The starting design was a helical minibinder of 69 residues, directed at a leucine zipper domain-containing protein from Gammaproteobacteria. Modelling found no reliable way to seat it on that target. All structures and binding effects described here were computed rather than measured.

Target sequence: MNSHKHARLTPMGRALLVSRVLEMGWTVVAASHAAGISCRTGYKWLARFKAEGPSGLLDRSSRPRRMPRAMSAEEQSNLELLRRQRWPLWRIAMRAGRGMGTVSRCMKRLGLSRLASLEP

Starting binder: MTPIERLERRFEEIRDLFRSGRPDRAAAQDLLHEIGEAYASATDDEDAKRAFQLYVKLLAIIEADAASQ

The two are predicted to dock like this:
């Protein structure tokens, strides 16, 4: 199977593509070609990985749902501690099991959206 | 034993169960989640790389098993 339009990547294939680019230094073009997908699709999986981490590579039916519940004060305090350690928002979201939007809104309420607002 | 070494050992145990025809599919899913969390919390690039390599290997086992069912 070598046509870019005739293959659908499984979660393993998506993870392998990301590993080749980020760990092995392959170009997106080369990794996408090896996976039998278009470069546009390859860039989409990389972007999804950067936004959601490893869980973003799973089929939607295999992913945990976004937690719809409101964030407790204790939970918010834990996220604040991570942000004050200069964690990027995507890493905080992944650790907390929360969506990027939820974490971003939480950090905005706390005045921690930009790392420049933290002690140098 | 480091956290990533512990996950690698659990992977070997789960892989051996799949190879022996005694797959523990719930444990495999639990491990997949834990490896993803280890990647997210890794503070060292080498640990992150090891975690993601393990993630790919475990997905391959899970998918091969699902295809054989």
């Amino acid at each position: 199977m070598n046509s870019h339009k005739h293959a659908r990547l499984t979660p393993m294939g998506r993870a392998l593509l990301v590993s080749r680019v980020l760990e092995m230094g392959w170009t997106v073009v080369a990794a996408s070609h090896a996976a039998g997908i278009s470069c546009r699709t390859g860039y989409k999986w990389l972007a999804r990985f950067k936004a959601e981490g490893p869980s973003g590579l799973l089929d939607r039916s295999s992913r945990p749902r976004r937690m719809p519940r409101a964030m407790s004060a204790e939970e918010q305090s834990n996220l604040e501690l991570l942000r004050r350690q200069r964690w990027p928002l995507w890493r905080i979201a992944m650790r907390a099991g929360r969506g990027m939007g939820t974490v971003s809104r939480c950090m905005k309420r706390l005045g921690l959206s930009r790392l420049a607002s933290l002690e140098p | 034993m480091t956290p990533i070494e512990r996950l690698e050992r659990r992977f070997e145990e789960i892989r051996d169960l799949f190879r022996s025809g005694r797959p523990d599919r719930a444990a495999a899913q639990d491990l997949l989640h834990e490896i993803g969390e280890a990647y997210a919390s890794a503070t060292d690039d080498e640990d992150a790389k090891r975690a993601f390599q393990l993630y790919v290997k475990l997905l391959a086992i899970i998918e091969a098993d699902a295809a054989s069912q």

Each round mutated the running best, initially this starting design. Residues belong to the binder unless identified as the target's.

## Round 1: positions 41 and 59

Following S to G at position 41 and L to I at position 59, the binder was predicted to bind less tightly. Glycine in helix 2 and a beta-branched residue in helix 3 could each weaken a helix, but neither design docked reliably enough to tell.

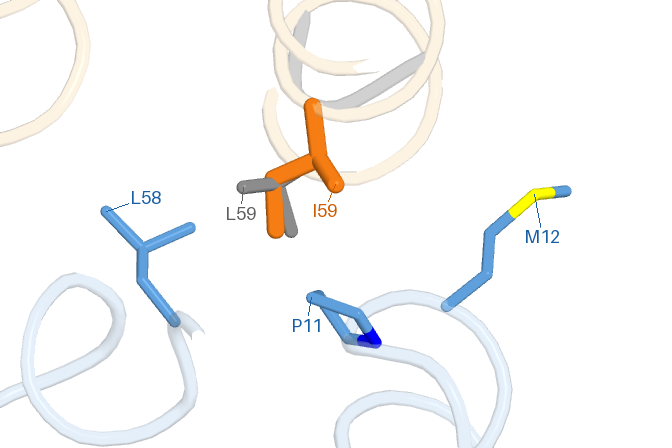
L to I at position 59 near target P11, M12 and L58, old binder overlaid on the new pose, with the old side chain gray, the new orange and target residues blue. Here and below, any dashes link polar atoms that lie close in one sampled model; the description keeps to bonds found in a majority of the models.

## Round 2: positions 52 and 56

For predicted binding, F to S at position 52 with V to A at position 56 was harmful. Both mutations removed hydrophobic bulk from helix 3, perhaps leaving less to bury. The placement remained uncertain.

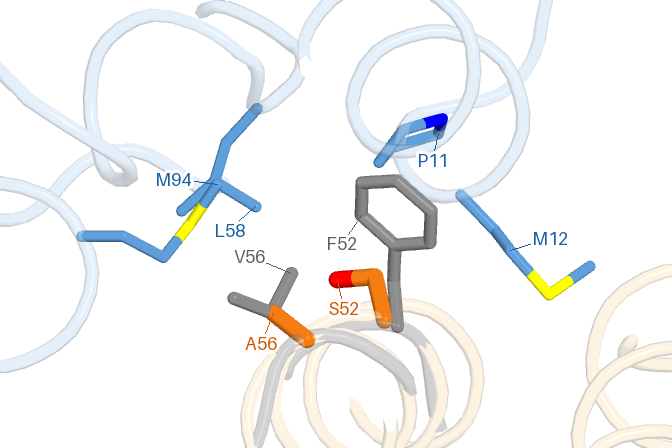
F52 to S and V56 to A near target P11, M12, L58 and M94, old binder overlaid on the new pose.

## Round 3: position 41

Carrying S to A at position 41, the binder formed a weaker modelled interaction than the running best. Alanine usually suits a helix, and without a settled pose, contacts could not explain the loss.

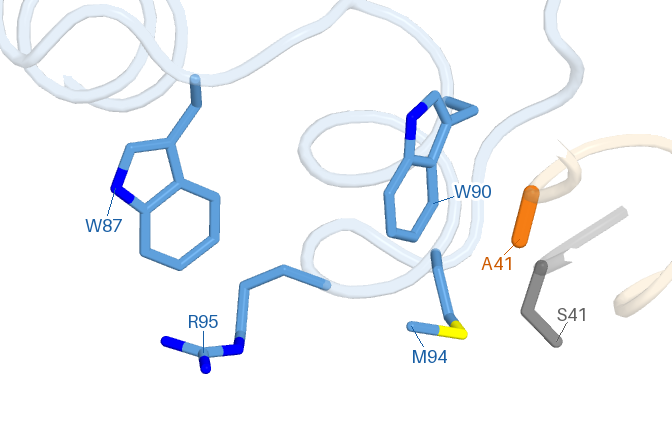
S41 to A near target W87, W90, M94 and R95.

## Round 4: positions 59 and 60

The variant with L to Y at position 59 and A to S at position 60 was expected to bind less tightly. Adding a bulky ring and two hydroxyls to helix 3 produced no dependable interface.

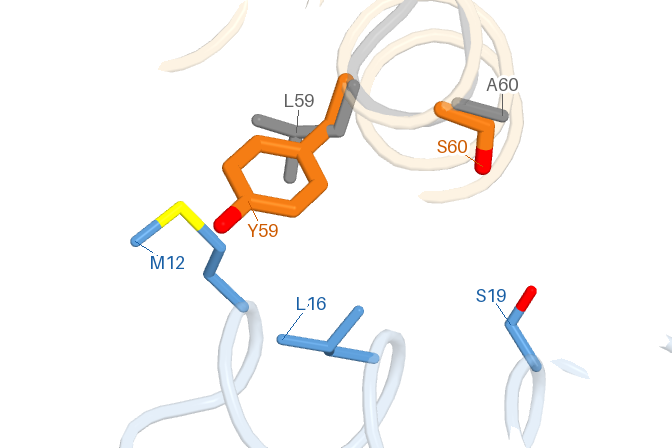
L59 to Y and A60 to S near target M12, L16 and S19, old binder overlaid on the new pose.

## Round 5: position 53

After Q to N at position 53, predicted binding weakened. Asparagine is shorter and less suited to helices, though no reliable contacts were available to check that explanation. The starting design remained the running best.

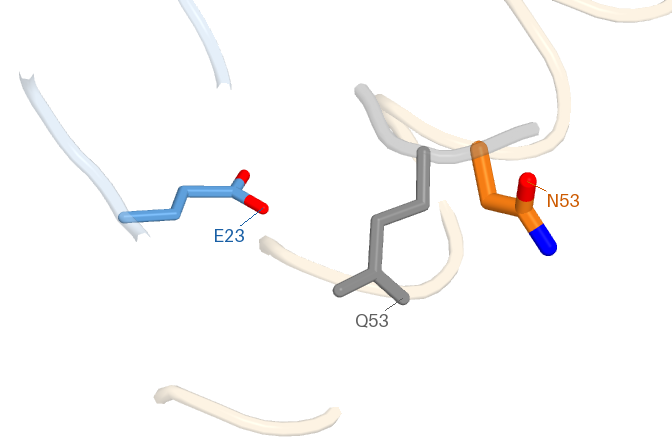
Q53 to N near target E23.

## Round 6: positions 26 and 56

Together, A to T at position 26 and V to M at position 56 were beneficial for predicted binding. The binder now settled into a defined pose, with M56 in helix 3 lying against target M12, A15, L16 and S19. Methionine's long, flexible side chain plausibly reached this largely hydrophobic helical surface better than valine. T26, in helix 2, made no consistent target contact. Both mutations were carried forward.

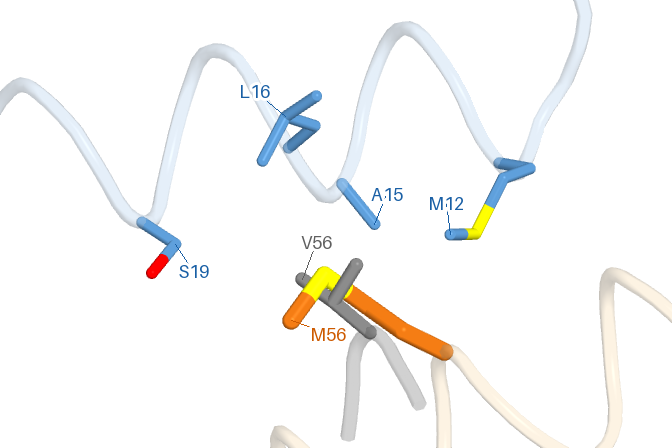
V56 to M beside target M12, A15, L16 and S19.

## Round 7: positions 56 and 63

With M to F at position 56 and E to H at position 63, the modelled interaction was far weaker, and the pose became uncertain. E63 had hydrogen-bonded to target T10 and the backbone of target M12, near the start of a helix, where acidic side chains are often welcome. Histidine may have lost those bonds, or the rigid phenylalanine may have fitted methionine's site poorly.

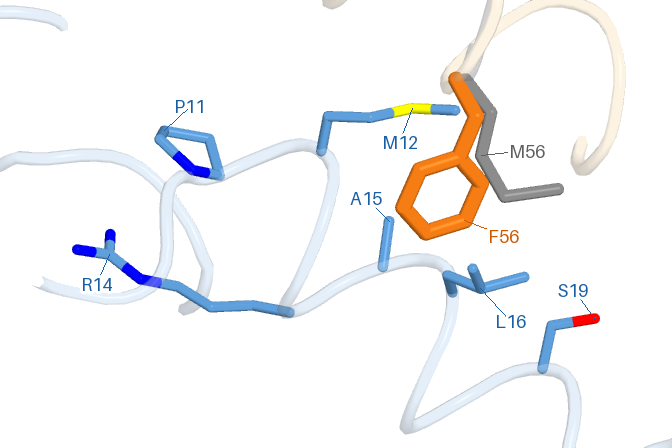
M56 to F near target M12, A15, L16 and S19, variant overlaid on the earlier pose.

## Round 8: position 56

Taken alone, M to V at position 56 was expected to weaken binding greatly. This reversal kept T26 yet lost the defined pose, identifying methionine as necessary for the gain in round 6. Valine was probably too short to cover the patch around target A15 and L16.

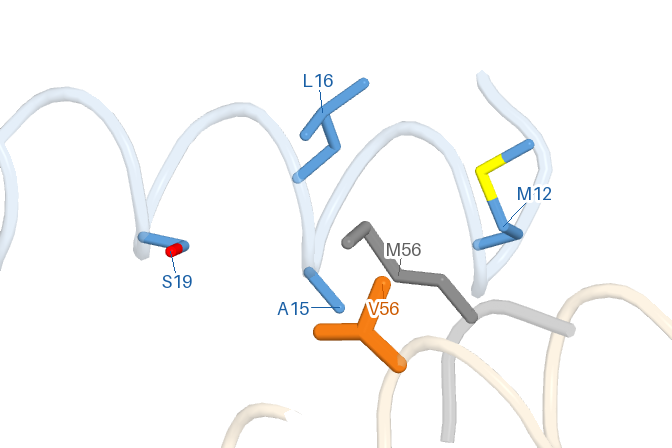
M56 to V near target M12, A15, L16 and S19.

## Round 9: position 56

Following M to T at position 56, the binder was predicted to bind far less tightly. No reliable placement remained. Threonine is short and branched like valine, and its hydroxyl would be a poor replacement for methionine's hydrophobic packing.

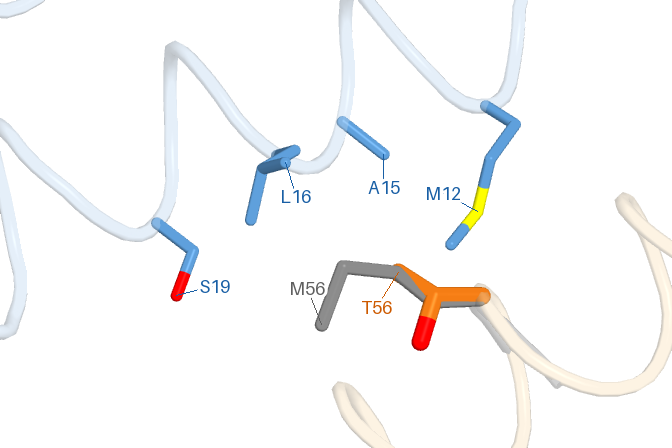
M56 to T near target M12, A15, L16 and S19, variant overlaid on the earlier pose.

## Round 10: positions 29 and 39

For computed binding, Q to H at position 29 with Y to F at position 39 was very harmful. In helix 2, Q29 had only grazed target S62, while Y39 had rested on target F49 and P54. The variant no longer docked convincingly. Tyrosine's hydroxyl may have mattered, but no hydrogen bond supported that idea, and histidine could have been responsible.

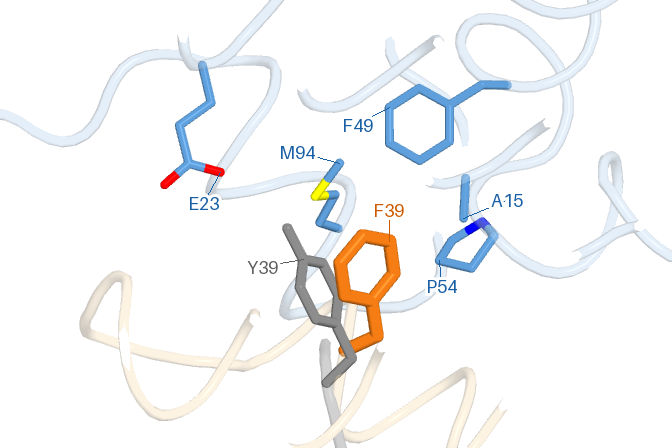
Y39 to F near target F49, P54 and M94.

## Round 11: positions 52 and 56

Carrying F to Y at position 52 and M to R at position 56, the binder formed a far weaker predicted interaction. F52 had nestled among target A15, V18, S19, F49 and L57, next to the patch covered by M56. Burying either a hydroxyl or a charge there could explain why the pose dissolved.

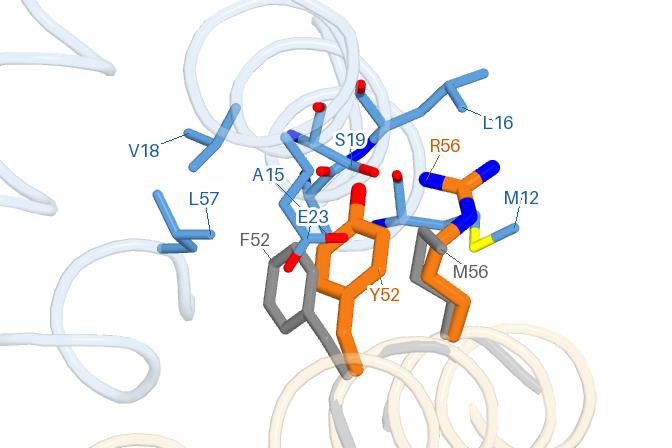
F52 to Y and M56 to R near target M12, A15, V18, S19 and L57, variant overlaid on the earlier pose.

## Round 12: position 40

On its own, A to V at position 40 was expected to tighten binding greatly. Alanine, late in helix 2, had made no lasting target contact, whereas valine reached target M94. Its two extra carbons apparently added a hydrophobic foothold away from the patch held by helix 3. This variant became the running best.

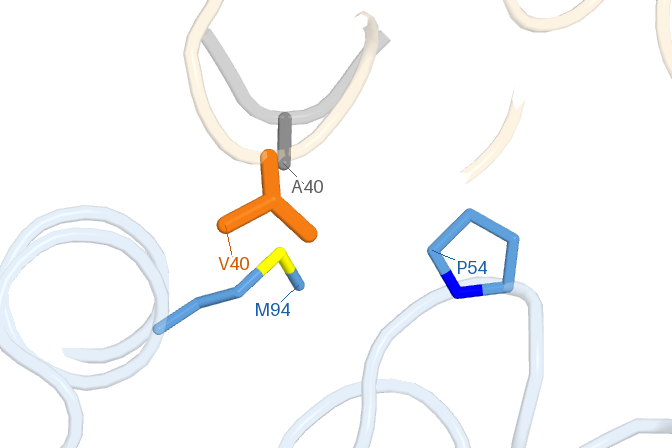
A40 to V near target P54 and M94.

## Round 13: positions 43 and 55

After T to Y at position 43 and Y to F at position 55, the binder was predicted to bind more tightly. Loop residue 43 still only brushed target W87 and R95, now also Q85. In helix 3, Y55 had packed against target P54 and hydrogen-bonded to its backbone. F55 gave up that bond but touched both P54 and L58 of the target, suggesting that a nonpolar ring suited the site, although neither mutation was tested separately.

Elsewhere, M56 lost its packing against target S19, and E63 against target T10. Both mutations were carried forward.

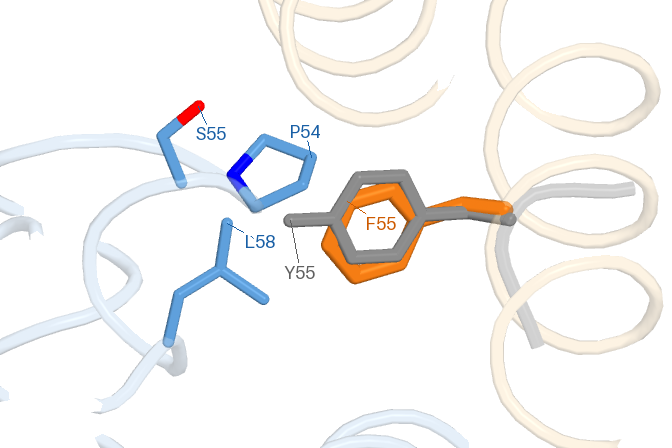
Y55 to F near target P54, S55 and L58.

## Round 14: positions 42 and 59

The combination of A to P at position 42 and L to N at position 59 was very harmful to predicted binding. The backbone of loop residue A42 had hydrogen-bonded to target R95, and L59 had covered target P11 and M12. Proline may have distorted the loop, or polar asparagine may have spoiled the hydrophobic contact. Either could account for the loss of a clear pose.

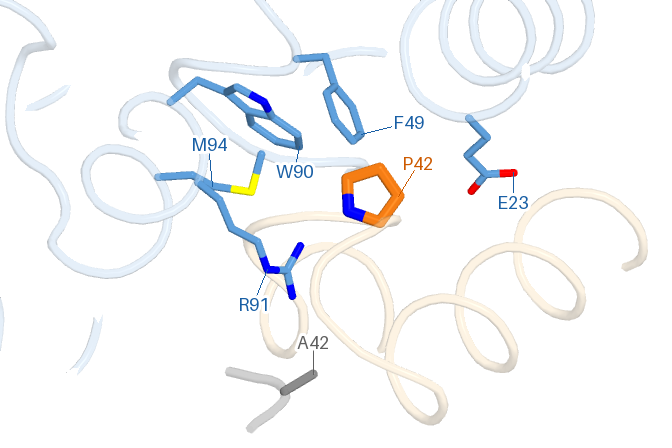
A42 to P near target W90, R91 and M94, variant overlaid on the earlier pose.

## Round 15: positions 43 and 45

With Y to H at position 43 and D to V at position 45, the modelled interaction roughly matched that of the running best. Histidine kept the glancing contacts with target W87 and R95 but not Q85, and valine lost aspartate's faint touch on target R91. Both positions seemed peripheral, and neither mutation was kept.

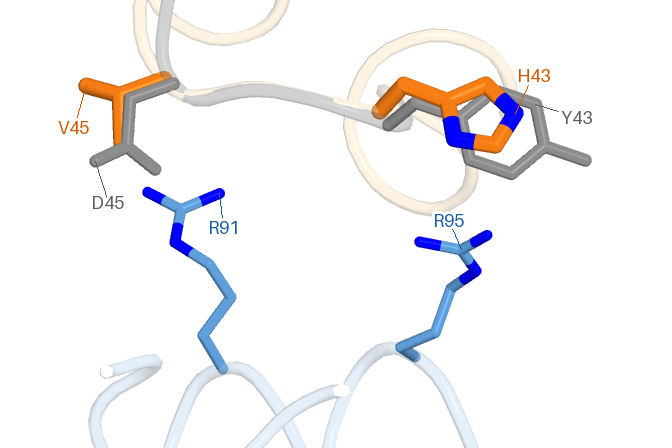
Y43 to H and D45 to V near target R91 and R95.

## Round 16: positions 32 and 55

The variant with L to I at position 32 and F to L at position 55 was expected to bind far less tightly. L32 and F55 had converged on target L58 from different helices, with F55 also meeting target P54. The replacements were hydrophobic too, yet docking became unreliable, suggesting that shape mattered at one or both positions.

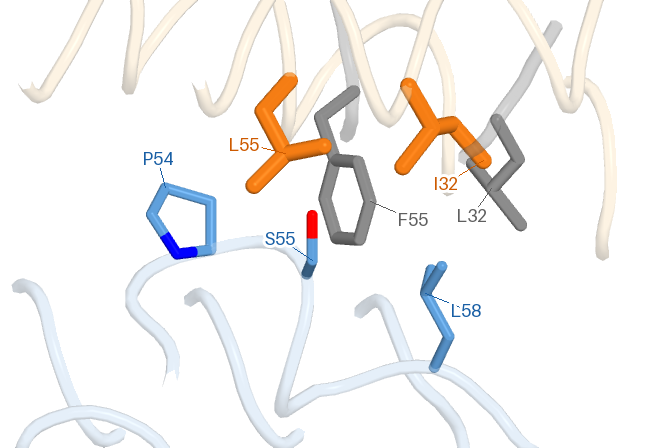
F55 to L and L32 to I near target P54, S55 and L58.

## Round 17: positions 43 and 52

Following Y to L at position 43 and F to T at position 52, predicted binding fell sharply, and the pose was lost. Y43 had been marginal, whereas F52 had filled the site formed by target A15, V18, S19, F49, P54 and L57. Small, polar threonine was the likelier cause, although the pairing left that unproven.

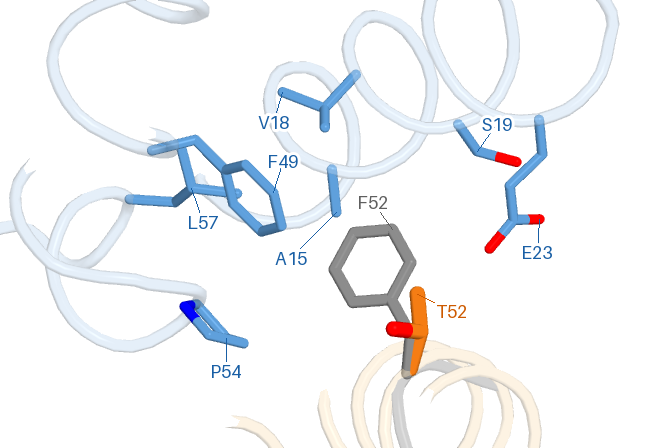
F52 to T near target A15, V18, F49, P54 and L57, variant overlaid on the earlier pose.

## Round 18: position 33

For computed binding, H to Q at position 33 was essentially inconsequential. This helix 2 residue exchanged packing against target L58 for a hydrogen bond to target S55, apparently an even trade. Histidine was retained.

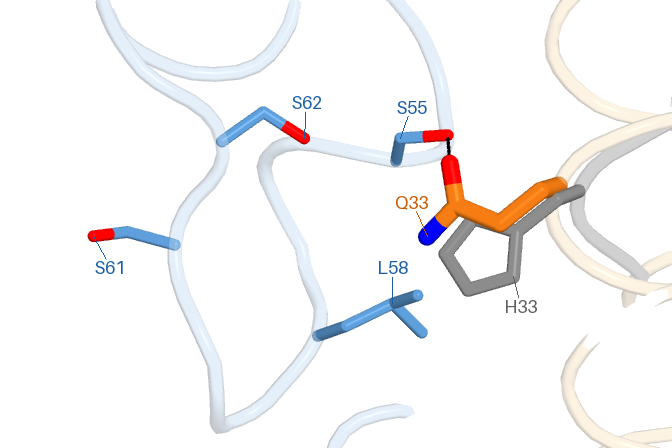
H33 to Q near target S55 and L58.

## What the target wants

The best design overall came from round 13 and carried T26, V40, Y43, F55 and M56. It had a well-defined modelled interface and was predicted to bind far more tightly than the starting design.

Final binder: MTPIERLERRFEEIRDLFRSGRPDRTAAQDLLHEIGEAYVSAYDDEDAKRAFQLFMKLLAIIEADAASQ

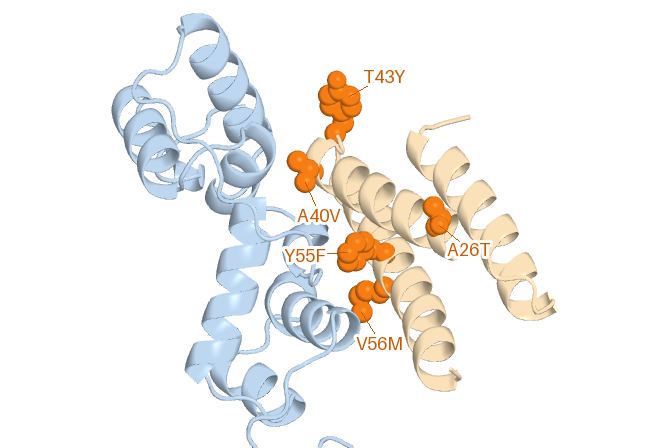
The final complex, with the target pale blue, the binder pale orange and side chains that differ from the start as orange spheres.

The predictions favored a hydrophobic face on helix 3: phenylalanine at 52 in the site around target V18 and F49, phenylalanine at 55 against target P54 and L58, flexible methionine at 56 across target M12, A15 and L16, and leucine at 59 on target P11 and M12. Helix 2 extended this surface, with L32 and H33 on target L58, Y39 on target F49, P54 and M94, and valine at 40 reaching target M94. Hydrogen bonds flanked it, from E63 to target T10 and M12 and from the A42 backbone to target R95.

The clearest predicted preferences were for methionine over short, branched residues at 56 and for valine over alanine at 40. Paired mutations argued less directly against polar residues at 52 and 59, proline at 42, and even conservative swaps among the packing side chains. Positions 33, 43 and 45 appeared to leave more room for variation.